Student: The target is a Myb-like domain-containing protein from Pentapetalae: MTKVWFSTYPAIPQLRRKKLPWTREEEEKLKEGFQMYSSLNEKSIPWKNILDYGESVFQKGRTPMDLKDKWRNICKGSLKL

The starting antibody Fv, numbered sequentially along its heavy (HC) and light (LC) chains, is: VH: QVQLVQSGAEVKKPGSSVKVSCKASGGTSSNYTISWVRQAPGQGLEWMGWINVGNGRTNYAQKFQGRVIITADESSNTAYMELNSLKSEDTAVYYCAKLSLIEDESDPDSGVIVFDIWGQGTMVTVSS VL: DIVLTQTPLSLPVSLGDQASISCRSSQSLVDSDGLTYLHWYLQKPGQSPKLLIYKGSDRFSGVPDRFSGSGSGTDFTLKISRVEAEDLGVYFCSQGRNILTFTFGAGTKLELK

Folding the sequences together gives this model.
Amino acid sequence: MTKVWFSTYPAIPQLRRKKLPWTREEEEKLKEGFQMYSSLNEKSIPWKNILDYGESVFQKGRTPMDLKDKWRNICKGSLKL
Amino acid sequence: QVQLVQSGAEVKKPGSSVKVSCKASGGTSSNYTISWVRQAPGQGLEWMGWINVGNGRTNYAQKFQGRVIITADESSNTAYMELNSLKSEDTAVYYCAKLSLIEDESDPDSGVIVFDIWGQGTMVTVSS
Amino acid sequence: DIVLTQTPLSLPVSLGDQASISCRSSQSLVDSDGLTYLHWYLQKPGQSPKLLIYKGSDRFSGVPDRFSGSGSGTDFTLKISRVEAEDLGVYFCSQGRNILTFTFGAGTKLELK
Repeated sequence: MTKVWFSTYPAIPQLRRKKLPWTREEEEKLKEGFQMYSSLNEKSIPWKNILDYGESVFQKGRTPMDLKDKWRNICKGSLKL
Repeated sequence: QVQLVQSGAEVKKPGSSVKVSCKASGGTSSNYTISWVRQAPGQGLEWMGWINVGNGRTNYAQKFQGRVIITADESSNTAYMELNSLKSEDTAVYYCAKLSLIEDESDPDSGVIVFDIWGQGTMVTVSS
Repeated sequence: DIVLTQTPLSLPVSLGDQASISCRSSQSLVDSDGLTYLHWYLQKPGQSPKLLIYKGSDRFSGVPDRFSGSGSGTDFTLKISRVEAEDLGVYFCSQGRNILTFTFGAGTKLELK
């Protein structure tokens, strides 16, 4: 049986990879990396350095923006108590 | 501008311990990562370890594991390095230095880690 | 641990000379991210070390353009085009390739003949 995915949509010529949910291990590594790196740059959080720090744990395809977005969501959860 | 000011010189006997302080002042942040680096007379630099003053997290060079204890007092913005079981070869100037990330121009989420600000050094002499 | 080997250990010069200092690493200091984790510090007589060059070739703020760094992989060079009296001291290369761990070269003493 041949699966043919030539039905690329005219406005979207390629399929975007679906991002997997965050695991507990990934969240813990993100928190750990944040604690290690957040004090090193007063201007901004070095999300790329944190991503590299947790390379063996973060799922393939995670980006610095994914880490930043996840961190923002963790912080919002804490504020809502 | 951040300054690091260290405690004064010490003379110690073999087998004793020394505790050197490093106070950070003049900056707007209270969350510094302070590294300890030593230099024996006429010798090069040896990284010993670091502490994040704000959360107490540490990392030690393998050579110093079990002999060095790095602590901090966040309220006074001061880091401490304690070296135990002193020997004559521990005679050195002990520096504290602030770790800092320099952002990559093409990717501000990334950068390299350097020692950008150093204390004046503390001479520790171990002699019988 | 990543070992850094500096040559020469002592470099006698006359003022106005060119100077060249080598640092070789036991492992590559250029990562897949394209960043170079090799830095240079100068310790002038009686002073603490100060950052001179970072990322192999970038001058830190206030460093004169007579200082230049080059190299890649495991082989790095610091050059001074015309040595001035204020350049005398000990030059250290350092690396931070692994997560928040560091080593230094043994140093190169730049001194007058």

Tutor: All structures and effects here come from computed predictions, with nothing measured in a lab.

Student: The first design is HC Asp109→Ser/Ser110→Ala. What happens?

Tutor: Both sit in CDR-H3. Asp109 makes backbone-to-backbone hydrogen bonds with target Trp47 and Lys48 and rests against Trp47, while Ser110 touches Lys48. With the replacements, predicted affinity rises, making this the best design so far. Ser109 keeps the backbone bonds without the packing, Ala110 still touches Lys48, and HC Arg57 gains contact with target Met36. Backbone pairing apparently needs no acidic side chain here, though either replacement could supply the gain.

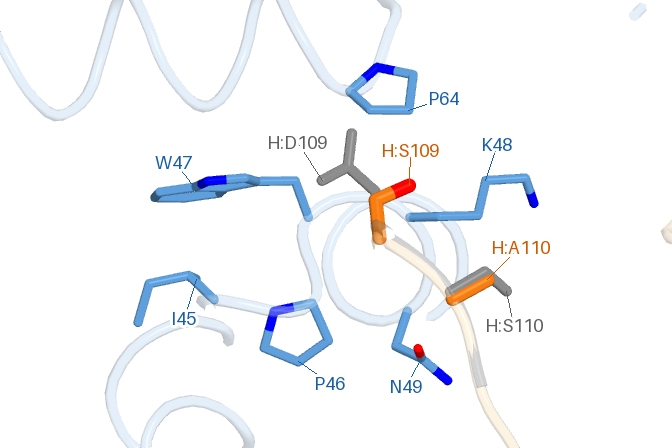
HC Asp109→Ser/Ser110→Ala beside target Trp47 and Lys48, with old side chains gray, new ones orange and target residues blue. Each close-up shows one of several predicted models, with close polar atoms joined by dashes; a bond that most other predictions lack is treated as absent in the text.

Student: From there, what about HC Ser109→Asn/Ala110→Leu with LC Leu100→Ile? That CDR-L3 leucine lies against target Met36, Tyr37 and Leu40.

Tutor: Predicted affinity falls sharply, and no reliable complex emerges. Larger side chains may crowd the backbone pairing, but there are no dependable contacts to check that against.

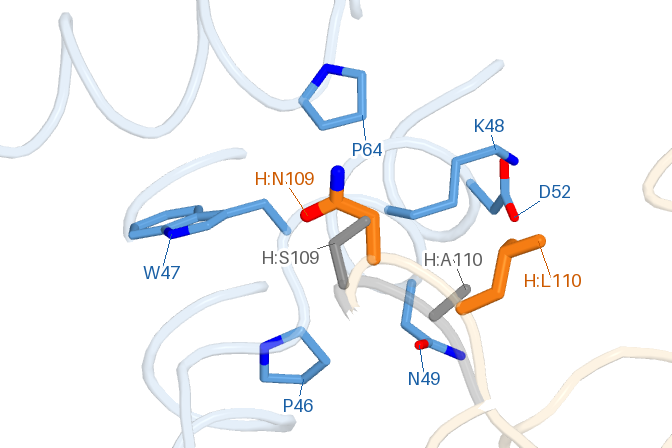
HC Ser109→Asn/Ala110→Leu laid onto the earlier pose, near target Trp47 and Lys48.

Student: And HC Asn31→Tyr/Pro108→Asp/Ser109→Ala? Asn31 in CDR-H1 touches target Ser39, Pro108 grazes target Asn41 and Ser44, and Ser109 makes the backbone pairing.

Tutor: This is far inferior by the score, with the antibody's placement uncertain. Losing proline might loosen CDR-H3, although the three effects cannot be separated.

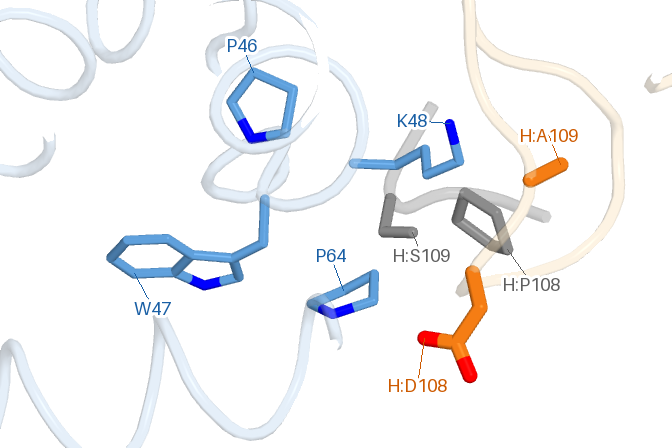
HC Pro108→Asp/Ser109→Ala overlaid on the earlier pose, by target Pro46, Trp47 and Lys48.

Student: How does HC Ser106→Tyr/Ser109→Asp with LC Ile99→Leu fare? Ser106 has no regular partner, and Ile99 meets target Tyr53.

Tutor: Predicted affinity falls steeply, leaving no trustworthy arrangement to inspect. The starting design accommodates Asp109, so the other replacements, or the combination, are likelier causes.

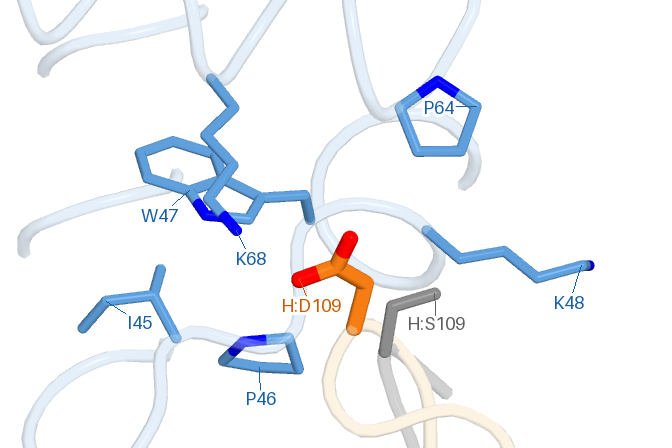
HC Ser109→Asp near target Trp47, Lys48 and Pro64.

Student: Next is HC Arg57→Leu/Leu101→Phe with LC Leu100→Arg. What do those positions do?

Tutor: Arg57, in CDR-H2, touches target Met36. Leu101, in CDR-H3, lies against target Leu40, Asn41 and Pro46, with a backbone bond to Leu40. LC Leu100 covers target Met36, Tyr37 and Leu40. The design is superior by the score and becomes the best so far.

Leu57 contacts target Gln35 and Met36, while Phe101 adds target Asn49 but loses the backbone bond. LC Arg100 forms a salt bridge with target Glu32, lies along Met36 and Tyr53, and hydrogen-bonds to Tyr53. Arginine plausibly suits this spot because its long stem covers nonpolar surface while its tip reaches an acid. Elsewhere, LC Asp31 and Asp33 gain salt bridges to target Lys48, and some HC contacts with target Ser39 and Gln35 disappear, so no single replacement gets the credit.

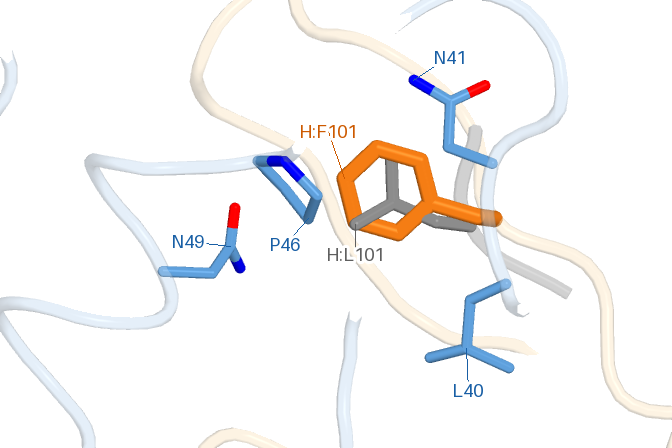
HC Leu101→Phe among target Leu40, Asn41, Pro46 and Asn49.

Student: What follows from HC Leu57→Arg with LC Arg97→Tyr/Arg100→Leu? Two are reversions, and Arg97 has a salt bridge to target Asp52.

Tutor: A large fall in predicted affinity, without a credible docking. Both arginines that pair with target acids are gone, which suggests those charges help position CDR-L3.

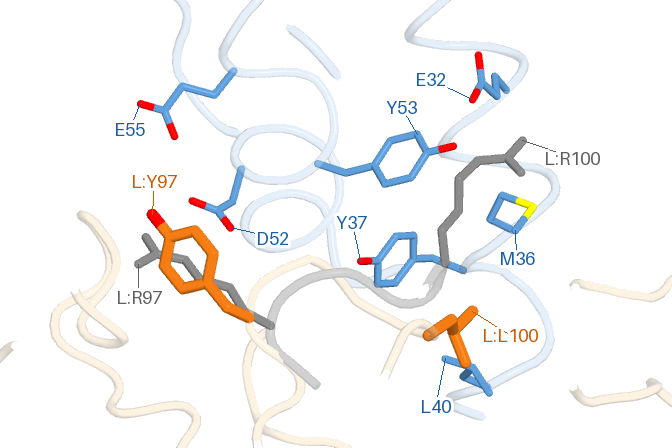
LC Arg97→Tyr/Arg100→Leu placed on the earlier pose, near target Glu32, Asp52 and Tyr53.

Student: What about HC Phe101→Leu with LC Ile99→Leu? Phe101 covers the patch around target Pro46. Ile99 now touches target Met36, Tyr37 and Leu40, and its backbone bonds to Tyr37.

Tutor: Predicted affinity is essentially unchanged, so Phe101 and Ile99 stay. Leu101 regains the backbone bond to target Leu40, and Leu99 keeps isoleucine's contacts while adding target Tyr53. HC contacts with target Ser39 return, but LC Arg100 loses its salt bridge. Gains and losses may cancel.

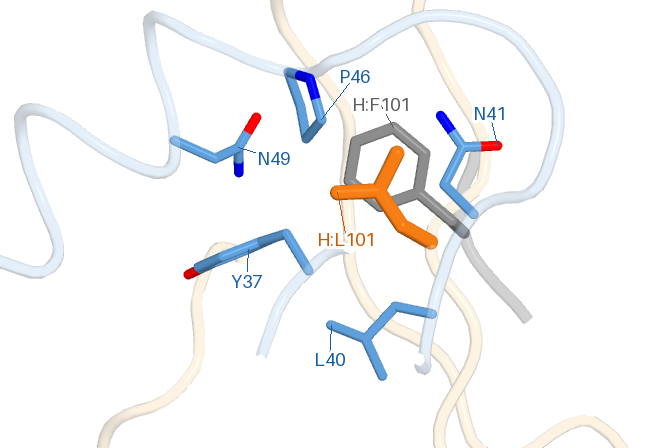
HC Phe101→Leu beside target Tyr37, Leu40 and Pro46.

Student: And HC Gly111→Tyr/Ile113→Phe, in CDR-H3? The glycine's backbone bonds to target Asn49, and Ile113 rests on target Leu40.

Tutor: By the score, it is much inferior. Tyr111 keeps that bond and adds others to target Asn41 and Ser44, while Phe113 moves to target Tyr37 and Asn49. However, HC Phe101 loses target Pro46, and HC Asn52 loses its hydrogen bond to target Ser39. The rings may make their contacts by displacing neighbors.

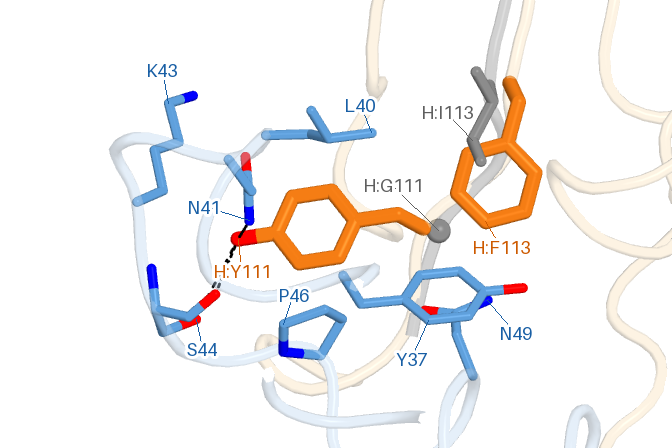
HC Gly111→Tyr/Ile113→Phe with target Tyr37, Asn41, Ser44 and Asn49.

Student: Consider HC Thr33→Ile/Leu57→Arg/Ser109→Asp. Thr33 in CDR-H1 touches target Leu40, Leu57 touches target Gln35 and Met36, and Ser109 pairs with the target backbone.

Tutor: Predicted affinity falls a long way. Ile33 still meets Leu40 and Asp109 keeps the pairing. Arg57 hydrogen-bonds to Gln35, but both it and LC Arg100 lose Met36. Uncovering that nonpolar side chain may be part of the cost.

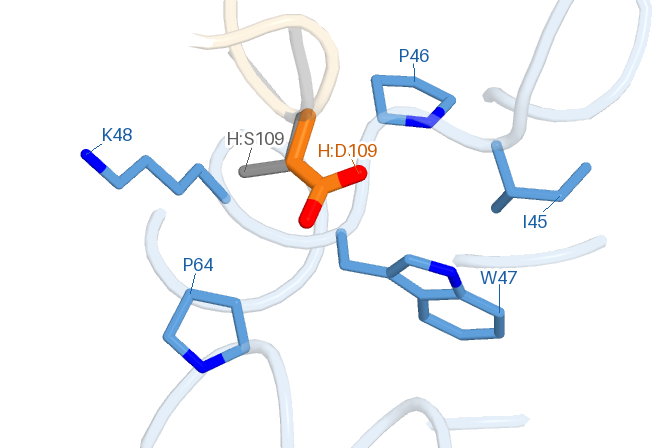
HC Ser109→Asp next to target Pro46, Trp47 and Lys48.

Student: What does HC Asn52→Phe/Pro108→Trp with LC Ile99→Val do? Asn52 bonds to target Ser39, Pro108's backbone bonds to target Ser44, and Ile99 covers target Met36, Tyr37 and Leu40.

Tutor: It scores as far inferior. Phe52 touches Ser39 without the hydrogen bond, and Trp108 preserves the backbone bond. Val99 trades Leu40 for target Tyr53, and HC Ile113 also leaves Leu40. The missing bond and thinner nonpolar cover could both matter.

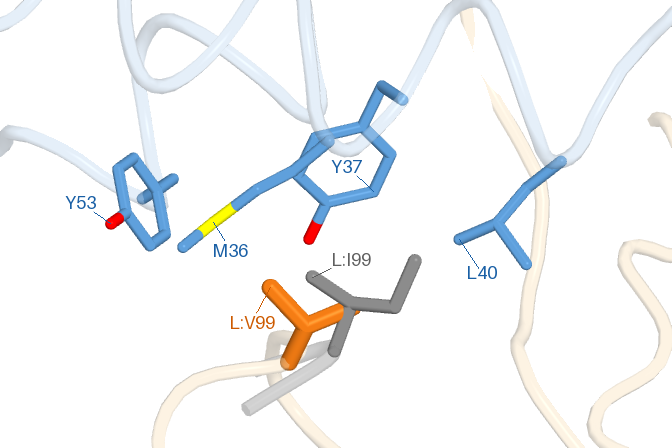
LC Ile99→Val near target Met36, Tyr37, Leu40 and Tyr53.

Student: How about HC Asn55→Asp with LC Tyr37→Glu? These residues, in CDR-H2 and CDR-L1, only brush target Ser39 and Asn49, respectively.

Tutor: Predicted affinity falls heavily. Asp55 has no stable contact, and Glu37 still only brushes Asn49. LC Asp31 and Asp33 lose their bridges to target Lys48, which pairs with HC Asp107 instead. Extra negative charge may rearrange that network.

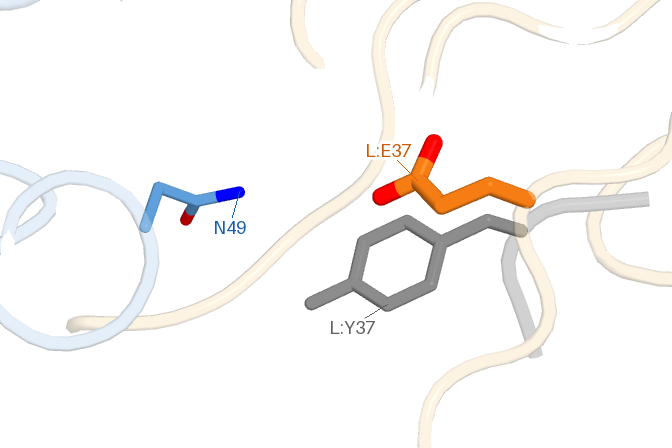
LC Tyr37→Glu beside target Asn49.

Student: Then HC Gly111→Asn with LC Asp33→Gln, changing partners of target Asn49 and Lys48?

Tutor: The result is greatly inferior by the score. Asn111 retains the backbone bond, but Gln33 touches Lys48 without a salt bridge. HC Glu103 also loses its hydrogen bond to target Asn41, and HC Ile113 leaves target Leu40. Lost charge and crowding at the glycine's position are both plausible causes.

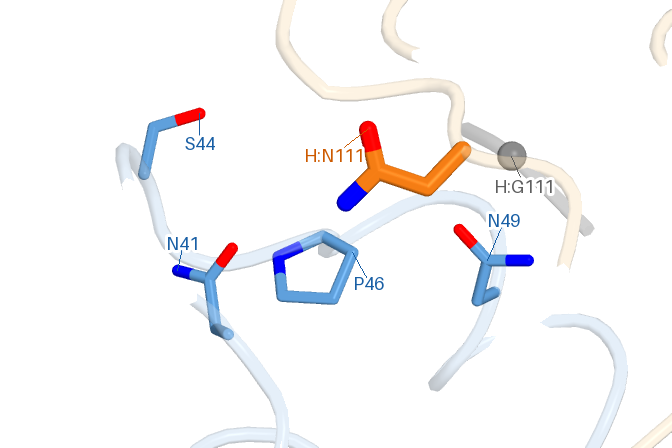
HC Gly111→Asn among target Asn41, Ser44, Pro46 and Asn49.

Student: What happens with HC Asp107→Glu and LC Tyr37→Arg? The old residues skim target Lys48 and Asn49, respectively.

Tutor: Predicted affinity falls. Glu107 finds no lasting partner, and Arg37 stays marginal at Asn49. Both LC bridges to Lys48 vanish, and LC Asp33 sits near the similarly charged target Asp52. Either charge at LC position 37 thus accompanies loss of these bridges, hinting that a neutral residue supports them.

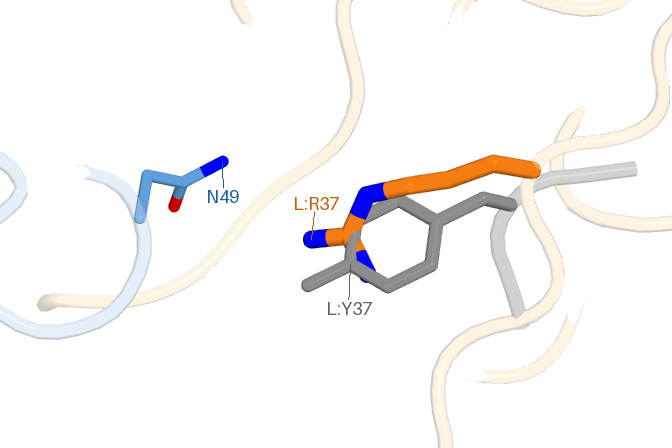
LC Tyr37→Arg near target Asn49.

Student: And HC Asp107→Ala with LC Arg97→Ile? That changes the glancing contact with target Lys48 and the salt-bridge partner of target Asp52.

Tutor: Here the fall in predicted affinity is large. Ala107 has no consistent contact, and Ile97 hardly reaches Asp52. LC Asn98 loses target Tyr53, and LC Arg100 loses target Met36. This fits the idea that Arg97 anchors its loop.

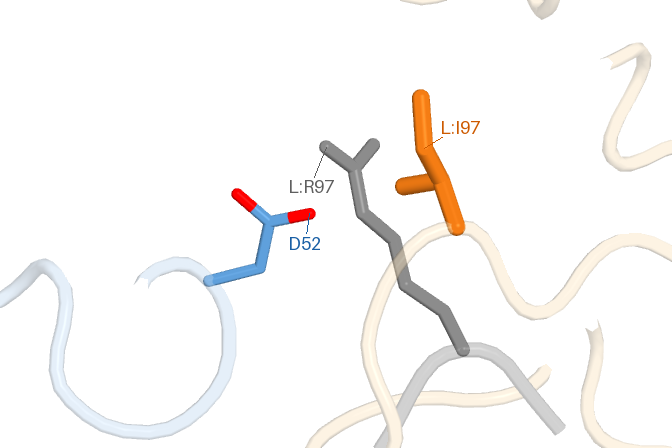
LC Arg97→Ile beside target Asp52.

Student: What about HC Thr33→Ile/Val53→Ile with LC Tyr37→Phe? Thr33 touches target Leu40, Val53 in CDR-H2 has no regular target contact, and LC Tyr37 grazes target Asn49.

Tutor: Predicted affinity rises, and this becomes the best design so far. All three positions keep much the same relationship to the target, while HC Glu103 loses contact with target Lys43, so the contacts do not explain the gain. These modest, more hydrophobic replacements might improve packing within the antibody.

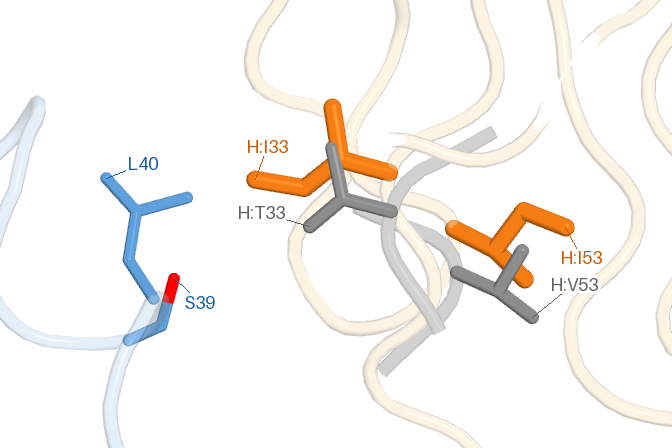
HC Thr33→Ile/Val53→Ile with target Ser39 and Leu40.

Student: On that background, how does HC Glu103→Asp/Ser109→Ala/Gly111→Ser do? Glu103 hydrogen-bonds to target Asn41, and the others use their backbones to hold target Trp47, Lys48 and Asn49.

Tutor: It is far inferior by the score, and the complex is too uncertain to read. The shorter aspartate may miss Asn41, or serine may disturb a loop shape that glycine allows.

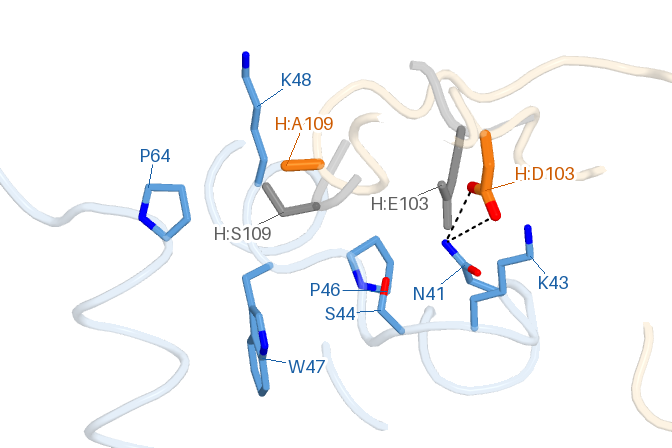
HC Glu103→Asp/Ser109→Ala near target Asn41, Trp47 and Lys48.

Student: And HC Leu57→Val/Gly111→Arg with LC Arg97→Asn? On the target, Leu57 meets Gln35 and Met36, Gly111 bonds to Asn49, and Arg97 pairs with Asp52.

Tutor: Predicted affinity falls sharply, with no dependable binding geometry. Asparagine cannot supply the salt bridge, and arginine probably fits poorly in the glycine's place.

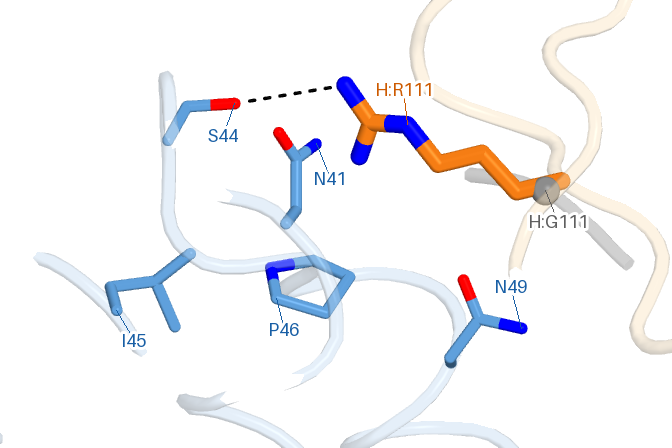
HC Gly111→Arg by target Asn41, Ser44, Pro46 and Asn49.

Student: What of HC Ala110→Trp/Gly111→Asn with LC Ile99→Trp? The HC pair contacts target Lys48 and Asn49, while Ile99 lies on target Met36, Tyr37 and Leu40.

Tutor: The score marks it as much inferior, and no convincing placement results. All three side chains grow at points of close contact, so crowding is a reasonable guess.

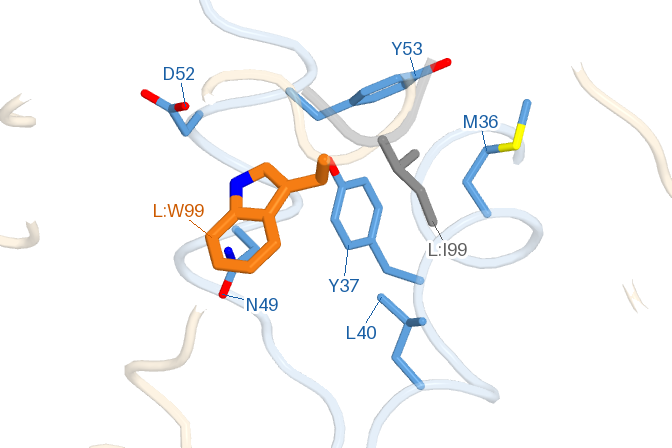
LC Ile99→Trp superimposed on the earlier pose, near target Met36, Tyr37, Leu40 and Tyr53.

Student: Which design is best overall?

Tutor: The one carrying HC Thr33→Ile/Val53→Ile/Arg57→Leu/Leu101→Phe/Asp109→Ser/Ser110→Ala and LC Tyr37→Phe/Leu100→Arg. Its predicted affinity is far above the starting design's, and its interface is modelled with confidence. Its sequence is: VH: QVQLVQSGAEVKKPGSSVKVSCKASGGTSSNYIISWVRQAPGQGLEWMGWINIGNGLTNYAQKFQGRVIITADESSNTAYMELNSLKSEDTAVYYCAKLSFIEDESDPSAGVIVFDIWGQGTMVTVSS VL: DIVLTQTPLSLPVSLGDQASISCRSSQSLVDSDGLTFLHWYLQKPGQSPKLLIYKGSDRFSGVPDRFSGSGSGTDFTLKISRVEAEDLGVYFCSQGRNIRTFTFGAGTKLELK

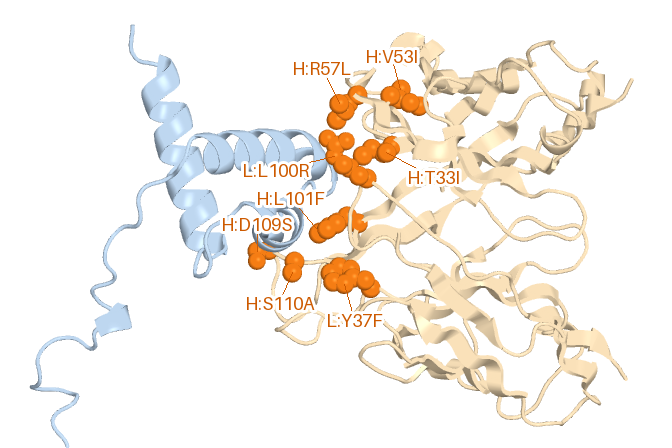
The whole final complex, with the target pale blue, the binder pale orange and side chains that differ from the start as orange spheres.

Student: So what does this target want from a binder?

Tutor: The predictions favor nonpolar cover over target Met36, Tyr37, Leu40 and Pro46, supplied by HC Ile33, Trp50, Leu57, Phe101 and Ile113 and by LC Ile99. Leucines at HC 101 and LC 99 together do about as well.

Around that patch, they favor complementary charges: LC Arg100 and Arg97 for target Glu32 and Asp52, and LC Asp31 and Asp33 for target Lys48. They also favor hydrogen bonds from HC Asn52 and Glu103 to target Ser39 and Asn41, and the small HC Ser109, Ala110 and Gly111, which bring the loop's backbone against target Trp47, Lys48 and Asn49.

They disfavor bulk in that stretch, removal of the charged partners, and a charge at LC 37. Every design replacing HC Gly111 scores far worse, even when it gains hydrogen bonds. Since the replacements always come in groups, each preference for a single position remains an inference.